# Nanobody variants against a bacterial YdhG-like domain-containing protein

Target, a bacterial YdhG-like domain-containing protein: MATPDHDSYIAAAPEAFRPALNHLRDLLRGALPDAEEMVAYDMPGFRVRGKVVASYAAFSKQIGLYFLASAISDHTEEIAKAGLRASKTGITFPPHKSPPDDLVTRLASTSSEHADG

Starting nanobody, numbered sequentially along the chain: QWQLVESGGGLVQAGGSLRLSCTASGFTGDIVDTAWYRQTAGNEREWVAFIDHDGFTDYAKSVKGRFTISRDNAKNTVYLQMNSLKPEDTAVYYCATQVLDEETYDWDDYWGQGTPVTVSS

Modelled complex:
Amino acid sequence: MATPDHDSYIAAAPEAFRPALNHLRDLLRGALPDAEEMVAYDMPGFRVRGKVVASYAAFSKQIGLYFLASAISDHTEEIAKAGLRASKTGITFPPHKSPPDDLVTRLASTSSEHADG
Amino acid sequence: QWQLVESGGGLVQAGGSLRLSCTASGFTGDIVDTAWYRQTAGNEREWVAFIDHDGFTDYAKSVKGRFTISRDNAKNTVYLQMNSLKPEDTAVYYCATQVLDEETYDWDDYWGQGTPVTVSS
């Protein structure tokens, strides 16, 4: 299953998740004004200079929000202080426990700065 | 463990051509989303070109019309054909690919070691 764009992906997500997904998309757009919105591997993402630097997913009970590994590692303490758990490149949370807006924006900006390696 | 290996760099006169290759070694999957970057000493790495798994391509303004990115799936190789080369194209060229881990949904980021290109005037 491949959704063609972010709008279609969000429309197919559980109804309860859609406001949180739209909010995350808006935050990412604001932080990444030059990014191309795209879908790869059935996951909506934001590509900057040839690299997906941010992406999100709707799972059955949680939202996943993903960035480059170096952006996650640079913000480990801030993520923990927000009561969130991180994997190598991402955080997962139920839609009603979305990360603070400024944390999402900082992660996205850091990820974009690291796109060139 | 697999890696990306660039090749095809070298010295060329201005106006000349080179073809760079980026080949996955030891990898059992396909190279799908690949970008080329370049870097001169003391400067930030600069994006050059991109090809996605569907074959969509895009280029930096500085190389558009002169460079062409392509992929040969049978050889697990992405190419960068560089024509009408200029001295300002002198750099170390890197390929990079991203792969989504379907179990963790992490985006794994892989880089080659680089291949130097020198364009003499």

All structures and changes in binding described here are predictions, not measurements.

## Tyrosine in place of Asp106

Asp106, in the binder's CDR3 loop, hydrogen-bonds to target Ser87 and Thr89. With tyrosine here, predicted binding is far weaker than in the parent sequence, the best design so far. The candidate yields no reliable pose, but a bulky ring probably cannot reproduce the small carboxylate's hydrogen bonds.

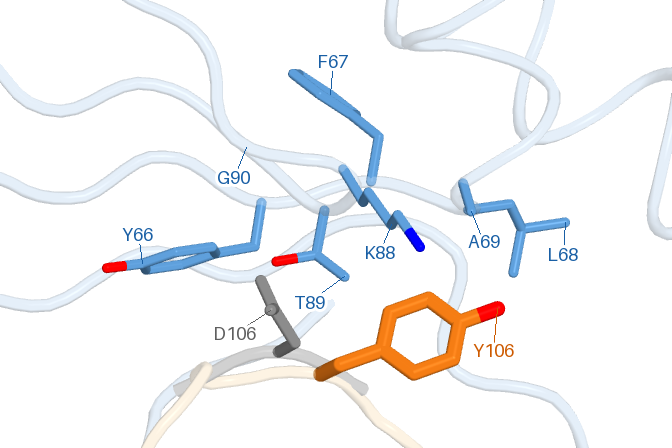
Tyrosine (orange) in place of Asp106 (gray), with target residues including Lys88 and Thr89 in blue. In every panel, a dashed line is a polar contact in that particular model; the discussion ignores those that don't recur across predictions.

## Leucine in place of Trp107

Trp107 of CDR3 lies against target Tyr41, Met43 and Val52 and hydrogen-bonds to Ser55 and, through its own backbone, Thr89. The computed verdict on leucine is strongly detrimental. No dependable structure emerges; leucine is presumably too small to cover this largely hydrophobic patch.

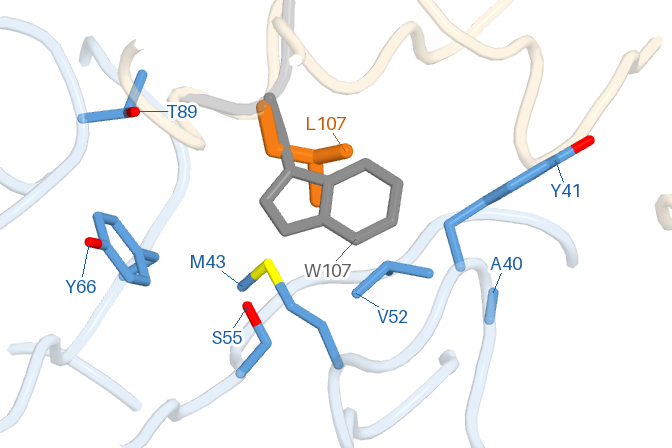
Leucine in place of Trp107, with target Tyr41, Met43, Val52 and Ser55.

## Arginine in place of Glu102

Glu102 of CDR3 makes no consistent contact with the target. The arginine candidate shows greatly improved predicted binding and becomes the parent sequence.

Arg102 also lacks a lasting contact, but binder residues 30 to 32 in CDR1 now meet target Ala40 and Tyr41, while binder Trp107 loses its Tyr41 contact and Ser55 hydrogen bond. The charge reversal may shift how the loops settle, although no direct contact explains the gain.

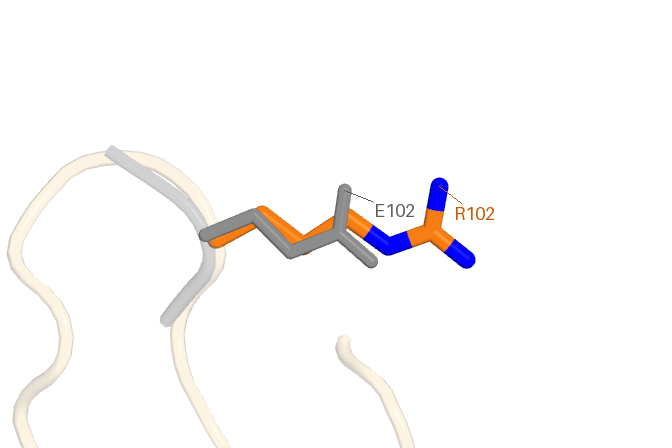
Arginine in place of Glu102, with no target residue near enough to draw.

## Leucine in place of Ile31, proline in place of Trp107

The backbone of Ile31 in CDR1 hydrogen-bonds to target Tyr41, and binder Trp107 now rests on target Met43, Val52 and Ser55. In the prediction, the pair seems to hurt binding badly, leaving no trustworthy pose. Proline removes the indole and constrains the backbone, making it a plausible cause, but the swaps are not separated.

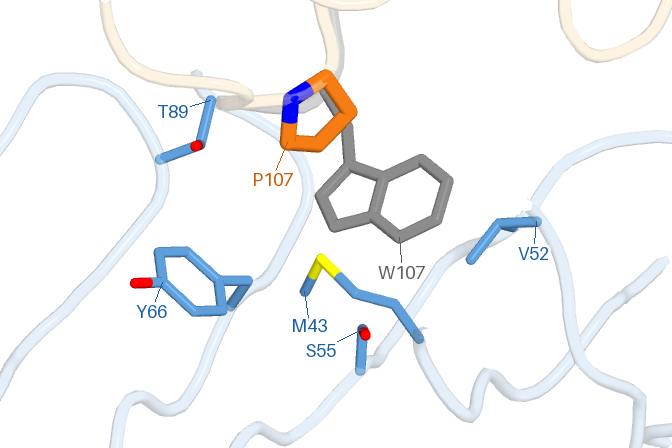
Proline in place of Trp107, laid onto the earlier pose, with target Met43, Val52 and Ser55.

## Threonine in place of Ile31

This candidate changes only Ile31, whose link to target Tyr41 runs through its backbone. Given threonine, binding is expected to be greatly diminished. Thr31 only grazes Tyr41, and its neighbours Asp30 and Val32 lose their target contacts, although binder Trp107 regains its earlier ones. Isoleucine's hydrophobic side chain may hold CDR1 in shape.

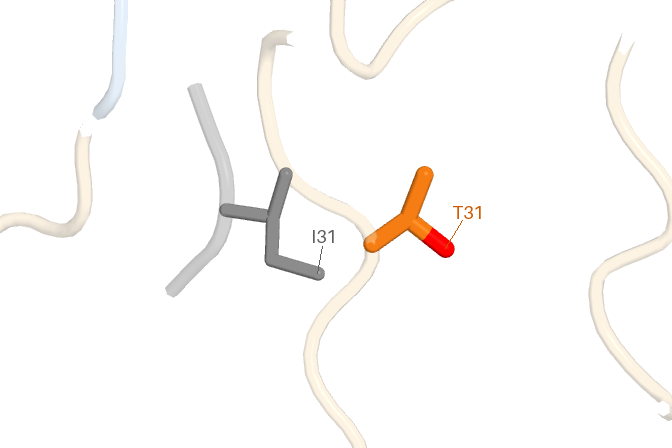
Threonine in place of Ile31, with the old binder laid onto the new pose and no target residue in drawing range.

## Lysine in place of Asp33, glycine in place of Asp106

Asp33 of CDR1 forms a salt bridge with target Arg47 and touches Gly50; binder Asp106 touches target Lys88 and hydrogen-bonds to Thr89. Against the parent sequence, modelled binding is weaker.

Lys33 reaches the backbone of target Arg49 and lies along Gly50 and Lys51, but the salt bridge is gone, and Gly106 scarcely reaches Thr89. Binder Tyr37 and Trp47 also lose contacts with Arg49. Either missing carboxylate could explain the decline.

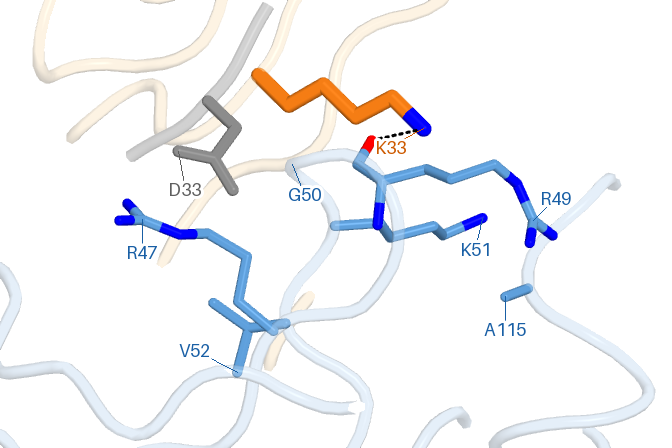
Lysine in place of Asp33, with target Arg47, Arg49, Gly50 and Lys51.

## Glycine in place of Tyr105

Tyr105 of CDR3 nestles against target Met43, Phe59 and Tyr66. In the glycine candidate, the predicted association is far weaker than in the parent sequence. The pose is too uncertain to read, but removing the ring probably uncovers this aromatic patch and loosens the loop.

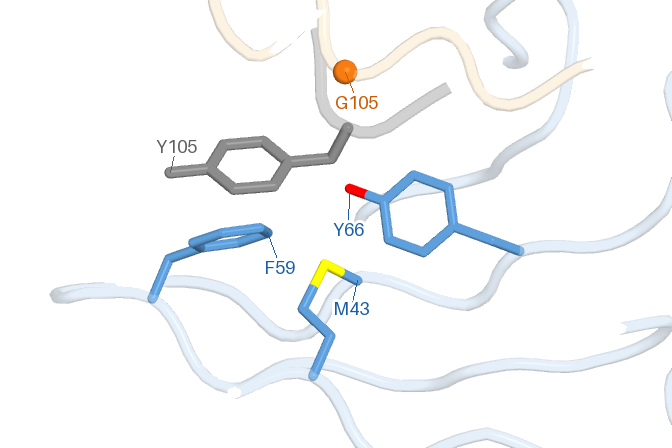
Glycine in place of Tyr105, laid onto the earlier pose, with target Met43, Phe59 and Tyr66.

## Lysine in place of Phe56, glycine in place of Asp58

In CDR2, Phe56 only brushes target Glu36 and Arg47, and Asp58 has no stable partner on the target. The computed verdict is beneficial, and both swaps are carried forward.

Lys56 forms a salt bridge with Glu36, despite the nearby positive charge of Arg47, and binder framework Arg45 picks up target Asp116. The new charge pair is a likely reason, though Gly58 may contribute.

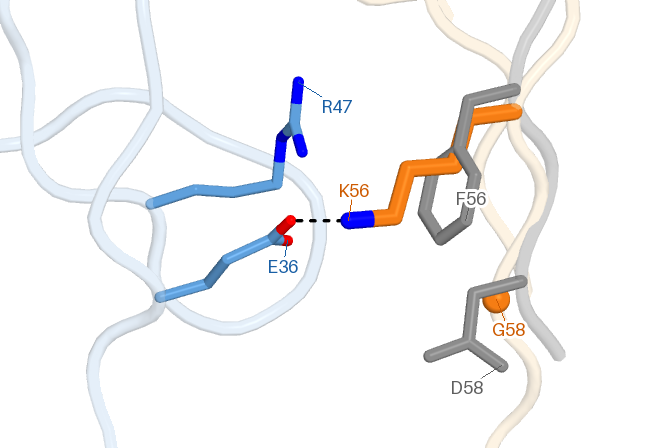
Lysine in place of Phe56 and glycine in place of Asp58, with target Glu36 and Arg47.

## Glutamate in place of Asp33, glycine in place of Asp108

Both aspartates form salt bridges, Asp33 of CDR1 with target Arg47 and Asp108 of CDR3 with target Lys88. The candidate shows improved predicted binding and becomes the parent sequence.

The longer Glu33 keeps its bridge and also lies against Arg47. Gly108 gives up Lys88, but binder Asp106 and Trp107 recover hydrogen bonds to target Ser87, Ser55 and Thr89. Glutamate's reach, glycine's flexibility or both may be responsible.

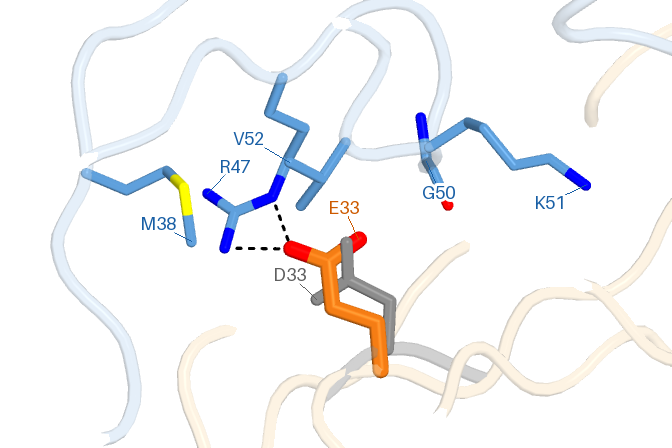
Glutamate in place of Asp33, with target Arg47, Gly50 and Val52.

## Tyrosine in place of Asp30, methionine in place of Val32

Both CDR1 residues touch target Tyr41, and Val32 also meets target Ala40. The swaps seem not to matter for predicted binding and are not kept. Both new residues still contact Tyr41, suggesting that this spot accommodates larger side chains without rewarding them.

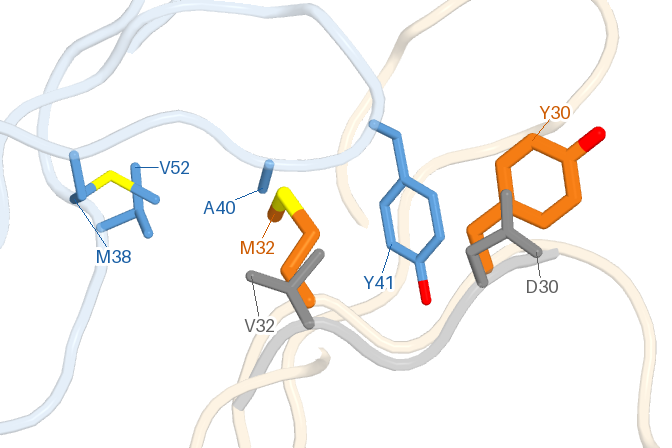
Tyrosine in place of Asp30 and methionine in place of Val32, with target Ala40 and Tyr41.

## Arginine in place of Ala35, valine in place of Gln98

Ala35 of CDR1 sits against target Gly50. Gln98 of CDR3 lies along target Lys51 and Val52, hydrogen-bonding to the latter's backbone. Given both swaps, the expected binding is much diminished.

Arg35 brings a positive charge close to Lys51, Val98 loses touch with the target, and binder Tyr37 loses its hydrogen bond to target Arg49. Repulsion and lost hydrogen bonds may both contribute.

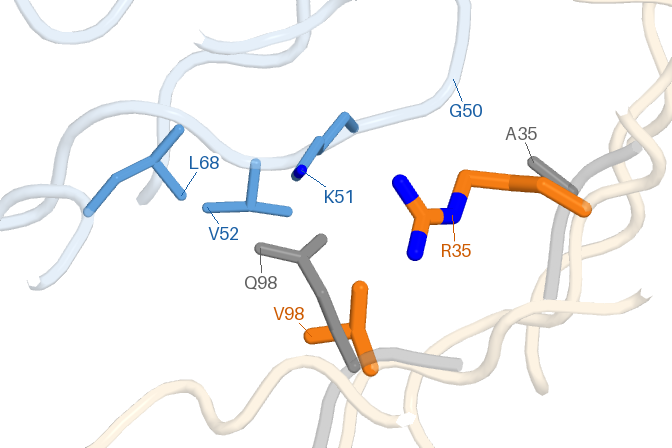
Arginine in place of Ala35 and valine in place of Gln98, with target Gly50, Lys51 and Val52.

## Leucine in place of Ile31, tyrosine in place of Asp52

Binder Ile31 makes its backbone hydrogen bond to target Tyr41, and Asp52 of CDR2 forms a salt bridge with target Arg47. Relative to the parent sequence, modelled binding is far weaker.

Leu31 keeps the hydrogen bond. Tyr52 trades the bridge for contact with target Met38 and Arg47 and a hydrogen bond to the Val39 backbone, while binder His53 leaves target Ala40. The lost charge pair is a likely cause, but leucine cannot be excluded.

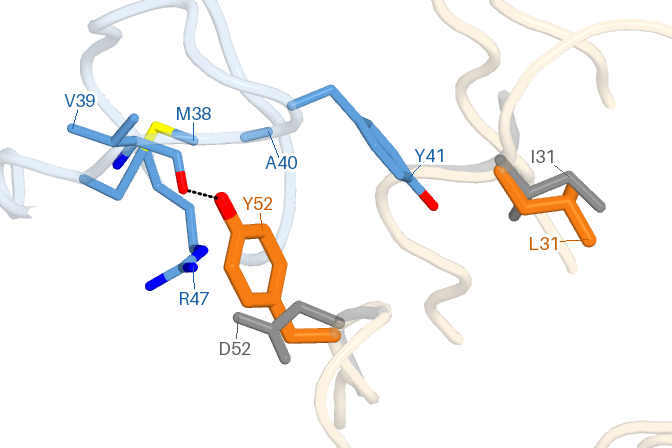
Leucine in place of Ile31 and tyrosine in place of Asp52, with target Met38, Val39, Tyr41 and Arg47.

## Isoleucine in place of Gln98

Here binder Gln98, the partner of target Lys51 and Val52, changes alone. With isoleucine, the predicted hold on the target is far weaker than in the parent sequence. Ile98 retains only Lys51, and binder Glu33 takes over hydrogen bonding to the Val52 backbone. As the valine candidate also suggests, a branched hydrocarbon seems a poor substitute for glutamine's amide.

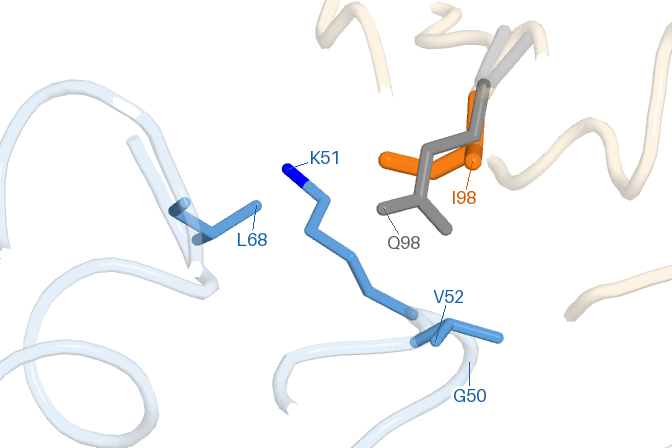
Isoleucine in place of Gln98, with target Lys51 and Val52.

## Serine in place of Asp30

Asp30 of CDR1 leans on target Tyr41. The computed verdict on serine is inconsequential, and the parent sequence stays. Ser30 makes the same contact, which apparently needs no negative charge.

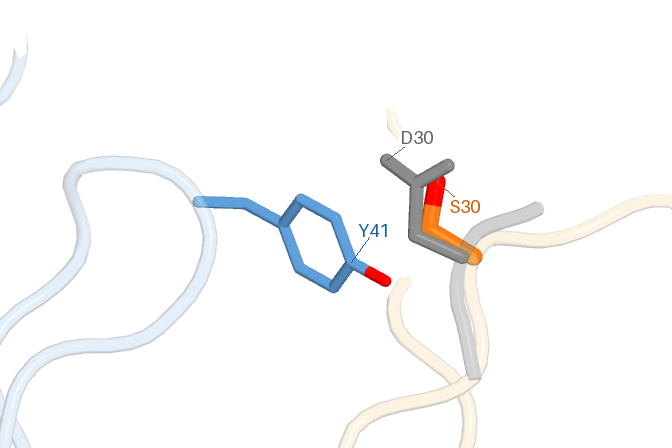
Serine in place of Asp30, with target Tyr41.

## Tryptophan in place of Ala96

Ala96, at the base of CDR3, makes only glancing contact with target Lys51. The tryptophan candidate shows sharply reduced predicted binding. Trp96 presses against Lys51, but binder Ala35 loses target Gly50, and binder Tyr37 loses target Arg49 and Asp116. The large ring probably wedges the surfaces apart.

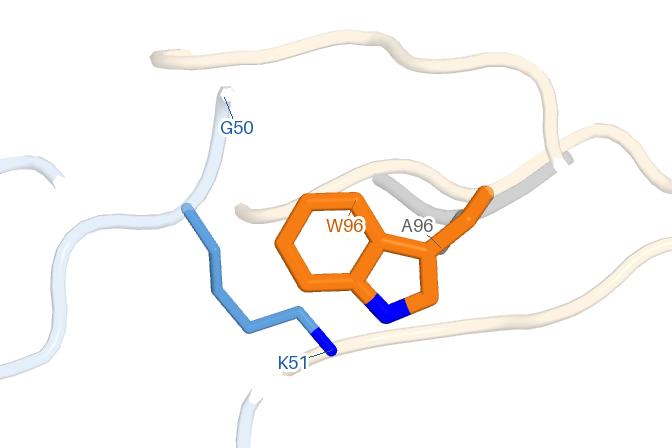
Tryptophan in place of Ala96, with target Gly50 and Lys51.

## Glutamate in place of Asp30

This swap lengthens binder Asp30, which rests on target Tyr41, and preserves its charge. Given glutamate, expected binding is essentially unaltered, and the swap is not kept. Glu30 still touches Tyr41, consistent with a tolerant position.

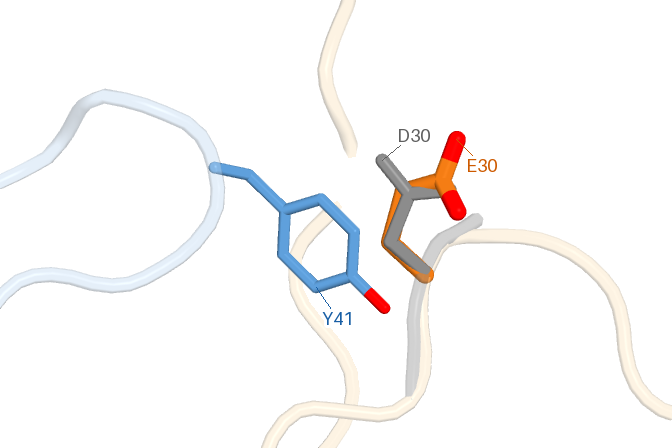
Glutamate in place of Asp30, with target Tyr41.

## The resulting design

The best design carries glutamate in place of Asp33, lysine in place of Phe56, arginine in place of Glu102, and glycine in place of both Asp58 and Asp108. Its predicted binding is far better than that of the start, and its interface, in which binder Arg102 now touches target Tyr41, is modelled with confidence.

Final sequence: QWQLVESGGGLVQAGGSLRLSCTASGFTGDIVETAWYRQTAGNEREWVAFIDHDGKTGYAKSVKGRFTISRDNAKNTVYLQMNSLKPEDTAVYYCATQVLDRETYDWGDYWGQGTPVTVSS

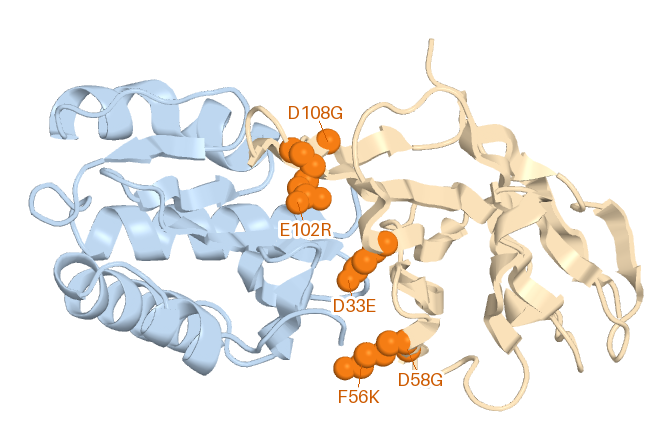
The whole final complex, with the target pale blue, the binder pale orange and side chains that differ from the start as orange spheres.

## What this target wants from a binder

The predictions favor a CDR3 with large aromatic residues, Tyr105 and Trp107, over the target surface formed by Met43, Val52, Phe59 and Tyr66. They also favor well-placed polar groups: binder Gln98 for the backbone of target Val52, and binder Asp106 for target Ser87 and Thr89.

Around target Arg47, the preferred designs have acidic residues at binder positions 33 and 52, with lysine at 56 facing target Glu36. Glu33 and Lys56 each arrive alongside a glycine, so their separate contributions are unknown. Binder Ile31 and Arg102 are favored as well, possibly for positioning the loops, whereas position 30 accepts varied side chains and the salt bridge to target Lys88 appears dispensable.

The predictions disfavor shrinking the CDR3 aromatics or exchanging the polar residues at 52, 98 and 106 for aromatic or branched hydrophobic ones. Binder positions 35 and 96 appear best kept small, since bulk or positive charge beside target Gly50 and Lys51 accompanies lost framework contacts and much weaker predicted binding.